Side-chain swaps in a minibinder against Prochlorococcus PM-1

The target is a Prochlorococcus protein of family PM-1, possibly a single domain of it. The binder is a helical minibinder of 87 residues.

Target sequence: MAGPKRDEAKSILSYVRQELRYMDEDLRNDGLLPELSSLRSVYEQLSTLLELSDGRRKKKEKPEFPEDKKLSIK

Starting binder: SRFERIMRKIVRGVATPEEVRELLEIKRNSSPEELDENKVHFGFHQVEKYSPEEAAAIAARIAKAYGPEVGELYSEAYRAALAARAQ

This is the structural model for those sequences.
Amino acid sequence: MAGPKRDEAKSILSYVRQELRYMDEDLRNDGLLPELSSLRSVYEQLSTLLELSDGRRKKKEKPEFPEDKKLSIK
Amino acid sequence: SRFERIMRKIVRGVATPEEVRELLEIKRNSSPEELDENKVHFGFHQVEKYSPEEAAAIAARIAKAYGPEVGELYSEAYRAALAARAQ
């Protein structure tokens, strides 16, 4: 893996690891479920890592994550 | 770090008055280098989650809920992380 791609992968893994630690701390210490923005950022970072690992795949539009299915409040 | 944990609770709107006081004490007692490290580390996660426009709205909400000094601290952290990333 080329040096710039390796450095980016390290940064992604570091970010994801720390966000997961934050989610775990929030749940254990404060009973707080993960926020959508945190989950979305982890999902996007992992999708970027997938693209780096699959060297022949071109960057696509933003990866799909579970859609905000309109909260039907009626 | 304790700085980051409190800042995250502030962003979520669940920080207590005690926690806000503790945050400001940490800010006051930190060396400039320690404070910058905390700002950049916390801010990096905010930059990954929020656009500049979203961060400005978050800072305004924090200032309203917790006071202008706390809102400014959020903005400083966001800017510090942007600056560090550009290097």

The site on the target has a helical stretch from Y15 to D30, a loop from L32 to E35, and a further helical stretch with S37, S38, S41 and Q45. At the start, the binder's first helix lies by target Y22, D26, D30 and the loop, while its third helix faces Y15, Q18, E19, Y22, S37, S38 and Q45.

Every structure and every effect on binding described here is predicted by computation, not measured. Each variant is built on the best design so far, called the template, and compared with it. Swaps are always in the binder.

Variant 1. Together, E48M and P52R are predicted to strengthen binding. In the third helix, binder E48 rests against target Y15 and hydrogen-bonds to Q45. M48 gives up that bond and lies against both residues, a plausible fit for a flexible, nonpolar side chain beside an aromatic ring. Position 52, in the fourth helix, has no lasting target contact before or after. Methionine offers the more visible explanation, but neither swap is tested alone. Both enter the template.

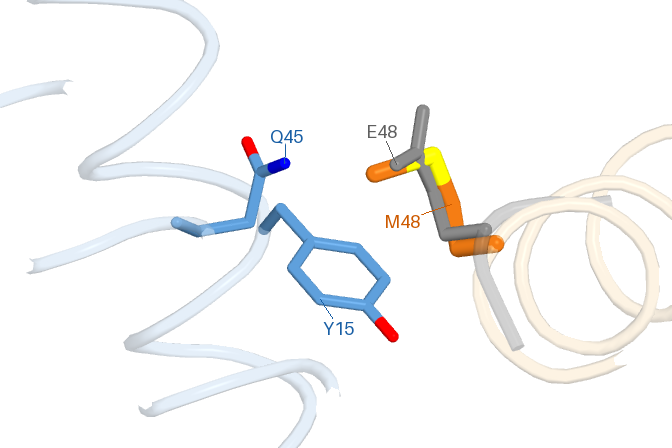
E48M beside target Y15 and Q45, with the old side chain in gray, the new one in orange and target residues in blue. Here and below, any dashes link polar atoms that lie close in one sampled model; the text counts only contacts that most of the models share.

Variant 2. K9E is predicted to weaken binding greatly. In the first helix, binder K9 forms a salt bridge with target D30. With glutamate there, the binder can no longer be placed reliably on the target. The likely cause is charge reversal, which turns an attraction into repulsion between carboxylates. K9 stays.

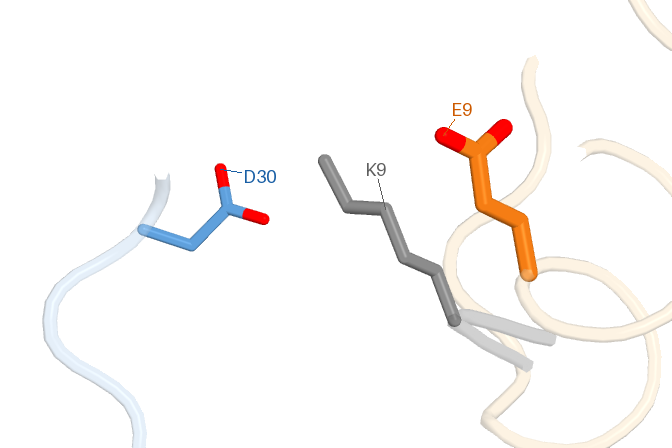
K9E shown with target D30.

Variant 3. E53R leaves predicted binding about the same. Binder position 53 lies in the fourth helix, and neither glutamate nor arginine keeps up a contact with the target. Reversing a charge seems to matter little when it has no partner across the interface. The template keeps E53.

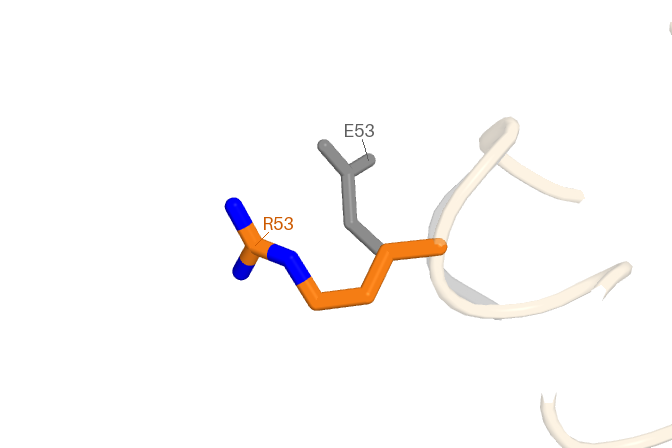
E53R, with no target residue near enough to be drawn.

Variant 4. R12W is computed to be strongly unfavorable. Binder R12, in the first helix, forms salt bridges with target D26 and E35, lies against L32 and E35, and hydrogen-bonds to the backbone of L33. The variant has no dependable bound structure. Tryptophan is large but uncharged and rigid, so it probably cannot replace arginine's mix of reach, charge and hydrogen bonding. The swap is dropped.

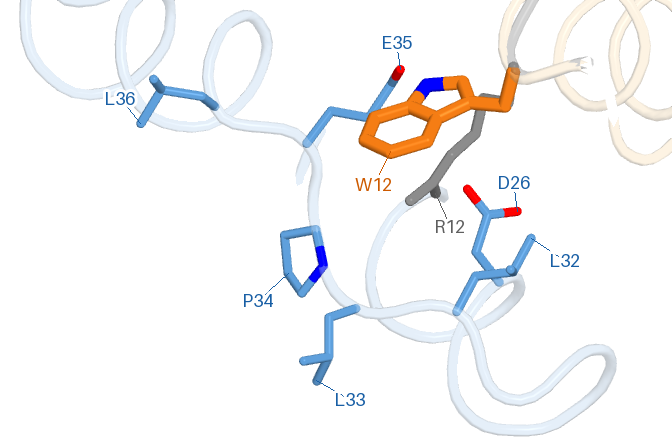
R12W laid onto the earlier design's pose, near target D26 and the L32 to L36 stretch.

Variant 5. The pair R12S and Y50F is predicted to weaken binding. Binder S12 only grazes target E35, and the arginine's links to D26, L32 and L33 are gone. In the loop after the third helix, F50 still rests on target S37 but lacks the hydroxyl with which Y50 hydrogen-bonds to it. Both swaps remove polar contacts, so either may contribute. Neither is kept.

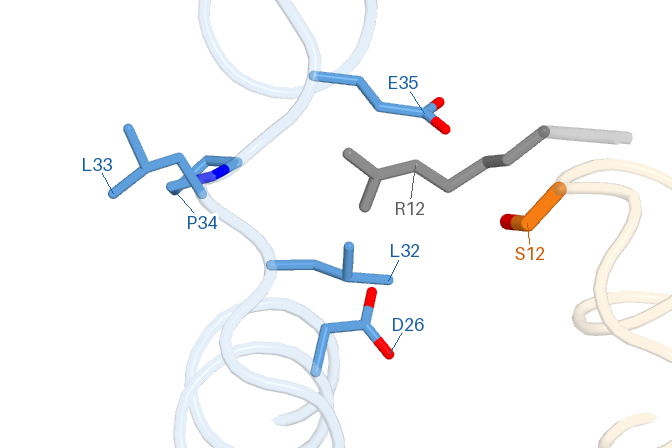
R12S with target D26 and loop residues L32 to E35.

Variant 6. Combining K9E with M48F is computed to be highly unfavorable. The template has binder K9 paired with target D30 and M48 against Y15 and Q45, whereas the variant's placement is too uncertain to read contacts from. K9E causes a large loss by itself, so this result says little about phenylalanine at 48. The template is unchanged.

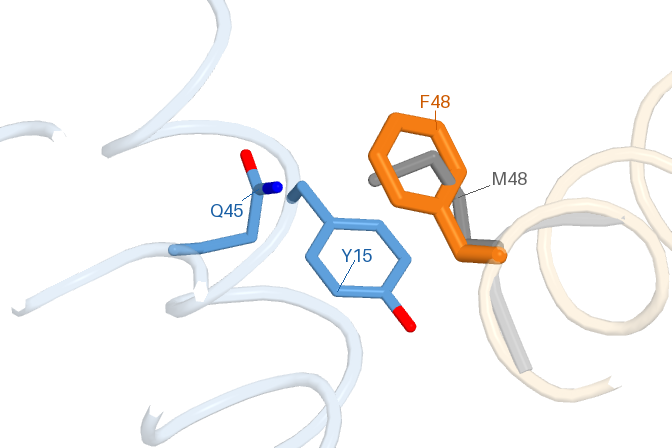
M48F overlaid on the earlier design's pose, beside target Y15 and Q45.

Variant 7. R5K with R8E is predicted to weaken binding sharply. In the current template, binder R5 forms salt bridges with target E25 and D30 and leans on N29. One helical turn along, R8 lies against Y22 and pairs with E25 and D26. No trustworthy complex emerges for the variant. Placing glutamate among these acids is the likelier cause, since lysine at 5 preserves the charge, but the effects are not separated. Both arginines stay.

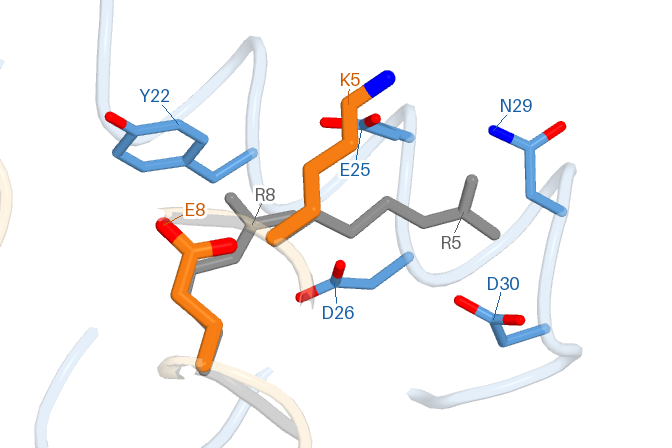
R8E and R5K laid onto the earlier design's pose, facing target Y22, E25, D26, N29 and D30.

Variant 8. R5K and R12V together are computed to be very unfavorable, and the binder's position becomes uncertain. Valine is short and nonpolar, unable to reproduce the bonds from binder R12 to target D26, E35 and the L33 backbone. Lysine at 5 could in principle still pair with E25 or D30, but it again comes with a drastic partner swap and cannot be judged. The variant is set aside.

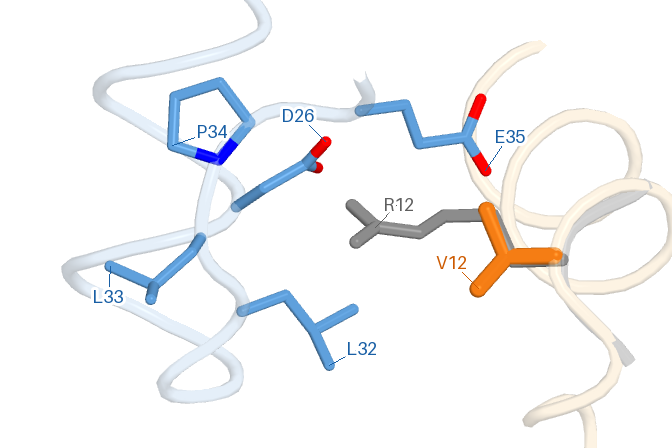
R12V next to target D26 and the loop from L32 to E35.

Variant 9. K49L brings a large predicted weakening of binding. Binder K49, in the third helix, forms a salt bridge with target E19, lies along S37 and S38, and hydrogen-bonds to S38. Its backbone also bonds to target R40. The leucine variant finds no reliable binding position. Leucine offers a hydrocarbon surface but no charged tip, which this polar spot appears to need. K49 is retained.

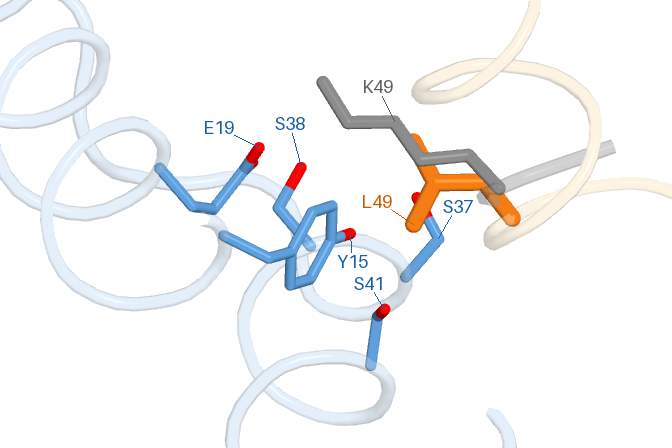
K49L among target Y15, E19, S37, S38 and S41.

Variant 10. R5Y plus R12I is predicted to weaken binding severely. These swaps remove the binder charges that pair with target E25 and D30 from position 5, and with D26 and E35 from position 12. The resulting complex is too doubtful to interpret. A less positive first helix probably matches this acidic surface poorly, though each swap's share is unknown. Neither is carried forward.

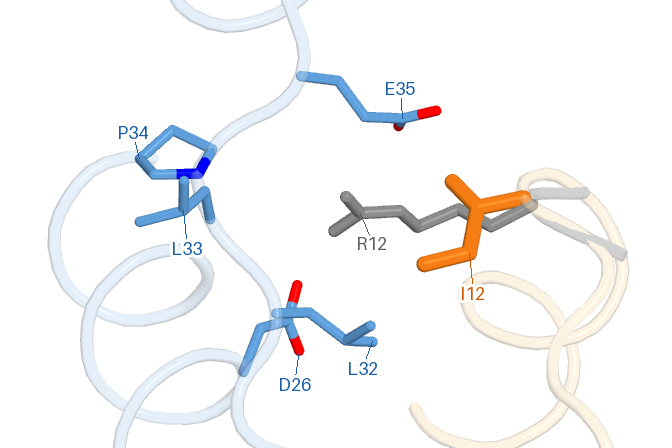
R12I superposed on the earlier design's pose, with target D26 and L32 to E35.

Variant 11. R5L with H41F is computed to be unfavorable. Binder L5 has no persistent target contact, so the arginine's links to E25, N29 and D30 disappear. In the third helix, F41 only brushes target Q18 and Y22, as H41 does. The binder also shifts, and its R8 loses the salt bridge to E25. The contacts point toward position 5, although H41F could play a part. The template stands.

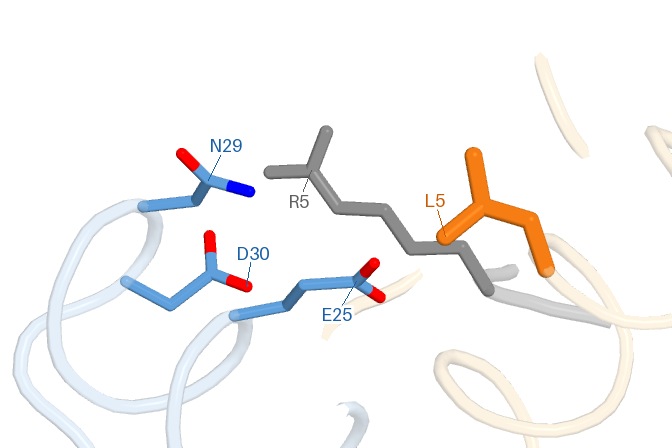
R5L facing target E25, N29 and D30.

Variant 12. V11K is predicted to strengthen binding. Binder V11, in the first helix, makes no sustained target contact, whereas the longer, positive K11 reaches target E35 and forms a salt bridge. Elsewhere, binder V14 settles against target L32, and R12 loses its salt bridge to D26. The gain may come from the new charge pair, the adjusted fit along the loop, or both. K11 joins the template.

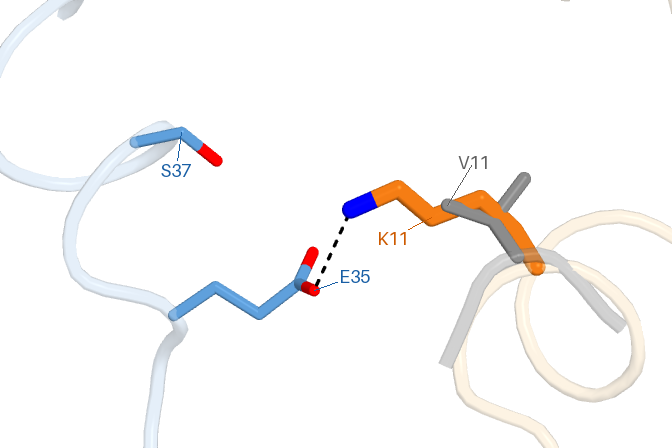
V11K near target E35 and S37.

Variant 13. E4P and Y50H together are computed to be favorable. Binder E4 hydrogen-bonds to target Y22, which P4 merely skims. Likewise, Y50 bonds to and rests on target S37, which H50 hardly reaches. Binder H41 now lies against Y22, while R12 loses its salt bridge to E35. These changes, mostly losses, do not readily explain the gain. Removing a negative charge near an acidic surface might help, but neither swap is isolated. Both pass into the template.

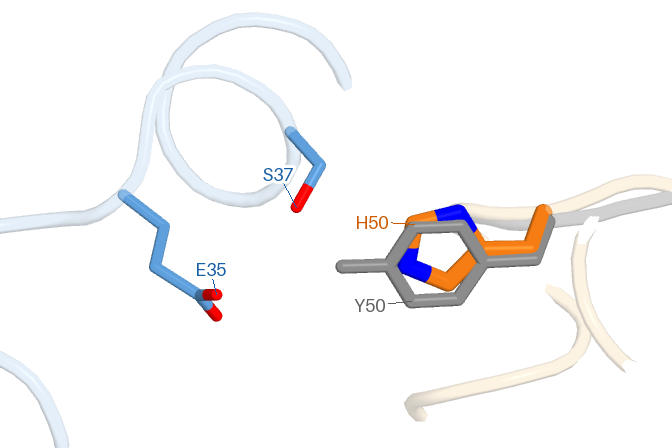
Y50H beside target E35 and S37.

Variant 14. K11L is computed to be roughly neutral. Binder K11 lies against target E35 and forms a salt bridge with it, while L11 makes only glancing contact. Meanwhile, binder R12 regains its salt bridge to D26, R8 comes to rest on D26, and R5 loses touch with N29. These adjustments may offset the loss, and they caution against crediting the gain from V11K to its salt bridge alone. The template keeps K11.

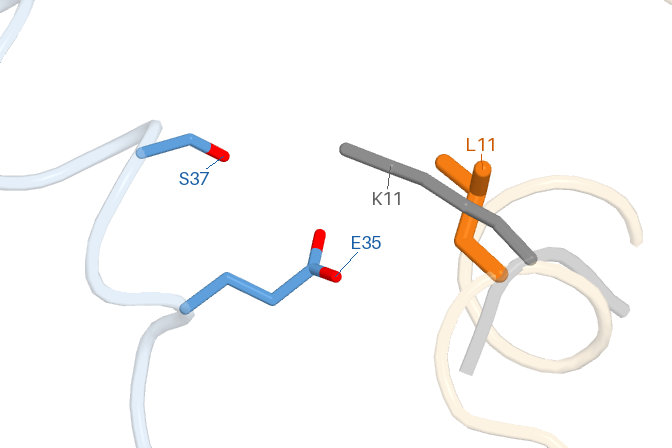
K11L near target E35 and S37.

Variant 15. R12K with H41L is predicted to weaken binding by a wide margin. In this template, binder R12 lies against target L32 and E35 and bonds to the L33 backbone, while H41 both touches and hydrogen-bonds to Y22. The variant cannot be positioned with any certainty. Lysine keeps the charge but lacks arginine's broad, flat tip, and leucine's side chain cannot hydrogen-bond. Either difference could matter, and both swaps are dropped.

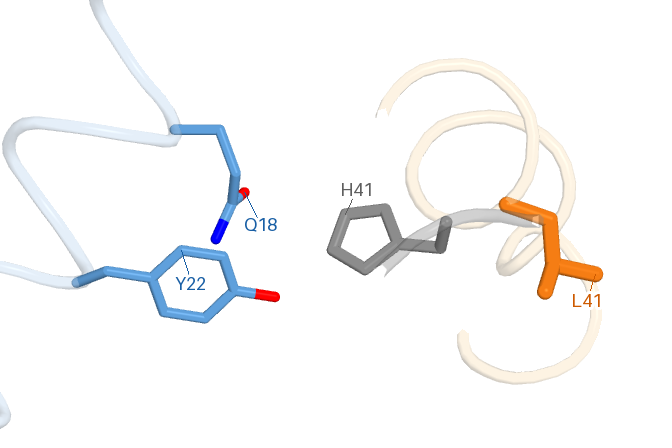
H41L laid onto the earlier design's pose, by target Q18 and Y22.

Variant 16. The combination of R5E and R12W is computed to be strongly unfavorable. Binder E5 keeps neither the salt bridge to target D30 nor the contact with N29. W12 still lies against L32 and E35 but lacks the bond to the L33 backbone, and binder K9 no longer presses against D30. R12W alone is already very costly in an earlier template, so the added effect of R5E is unclear. Covering the loop with bulk appears insufficient, and the template is unchanged.

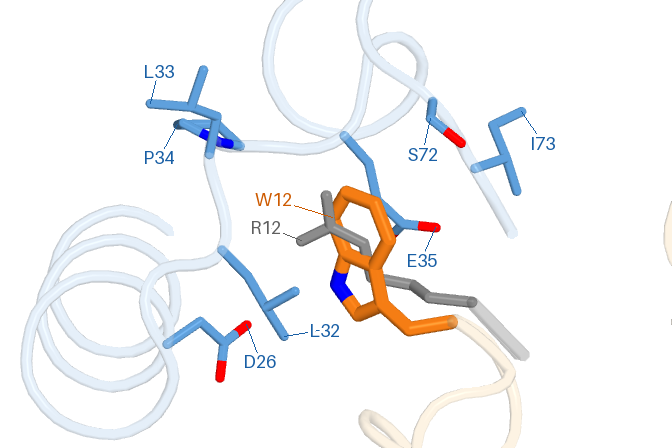
R12W with target D26, the L32 to E35 loop, S72 and I73.

Variant 17. K49R is predicted to weaken binding. Binder R49 keeps the salt bridge to target E19 and still lies along S37 and S38, but loses the hydrogen bond to S38. It gains a salt bridge to E35, and binder R12 recovers its own. Extra charge pairs therefore need not improve a prediction. Lysine's compact tip may fit better between E19 and S38, though the contacts do not settle this. K49 stays.

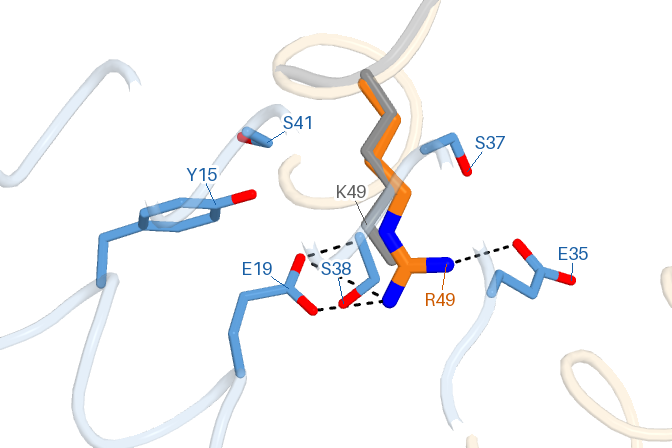
K49R among target Y15, E19, E35, S37, S38 and S41.

The best design overall is variant 13, which carries E4P, V11K, E48M, Y50H and P52R. It is predicted to bind far more strongly than the starting design, and its interface is modelled with confidence.

Final binder: SRFPRIMRKIKRGVATPEEVRELLEIKRNSSPEELDENKVHFGFHQVMKHSREEAAAIAARIAKAYGPEVGELYSEAYRAALAARAQ

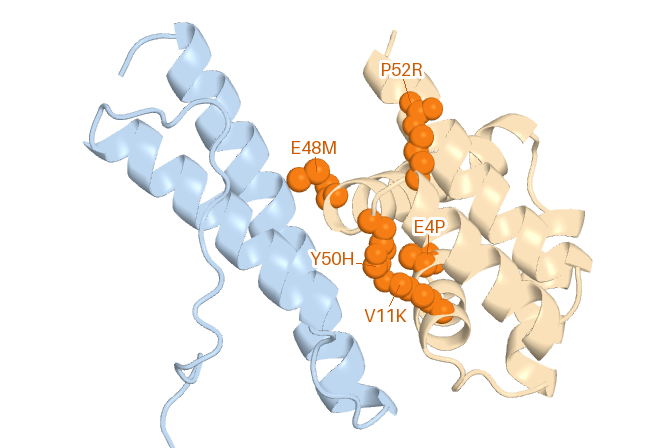
The whole final complex, with the target in pale blue, the binder in pale orange and side chains that differ from the start as orange spheres.

Against this target, the predictions favor long, positive side chains along the binder's first helix: R5 by target N29 and D30, R8 by Y22, E25 and D26, K9 by D30, and R12 along the loop, bonded to the L33 backbone. Single swaps support K9 and R12, while the case for R5 and R8 rests on paired swaps. Position 11 does better with lysine than valine, though leucine serves about as well in the later template, and V14 covers target L32.

On the third helix, the predictions favor lysine at 49, between target E19 and S38, over both leucine and arginine. The best design also sets F44 and M48 against target Y15, H41 against Y22, and H45 across Y15, Q18, E19 and Y22, although F44 and H45 are never varied. The changes to avoid, by these predictions, are placing acidic residues opposite target E25, D26 and D30, and trading R12 or K49 for uncharged side chains.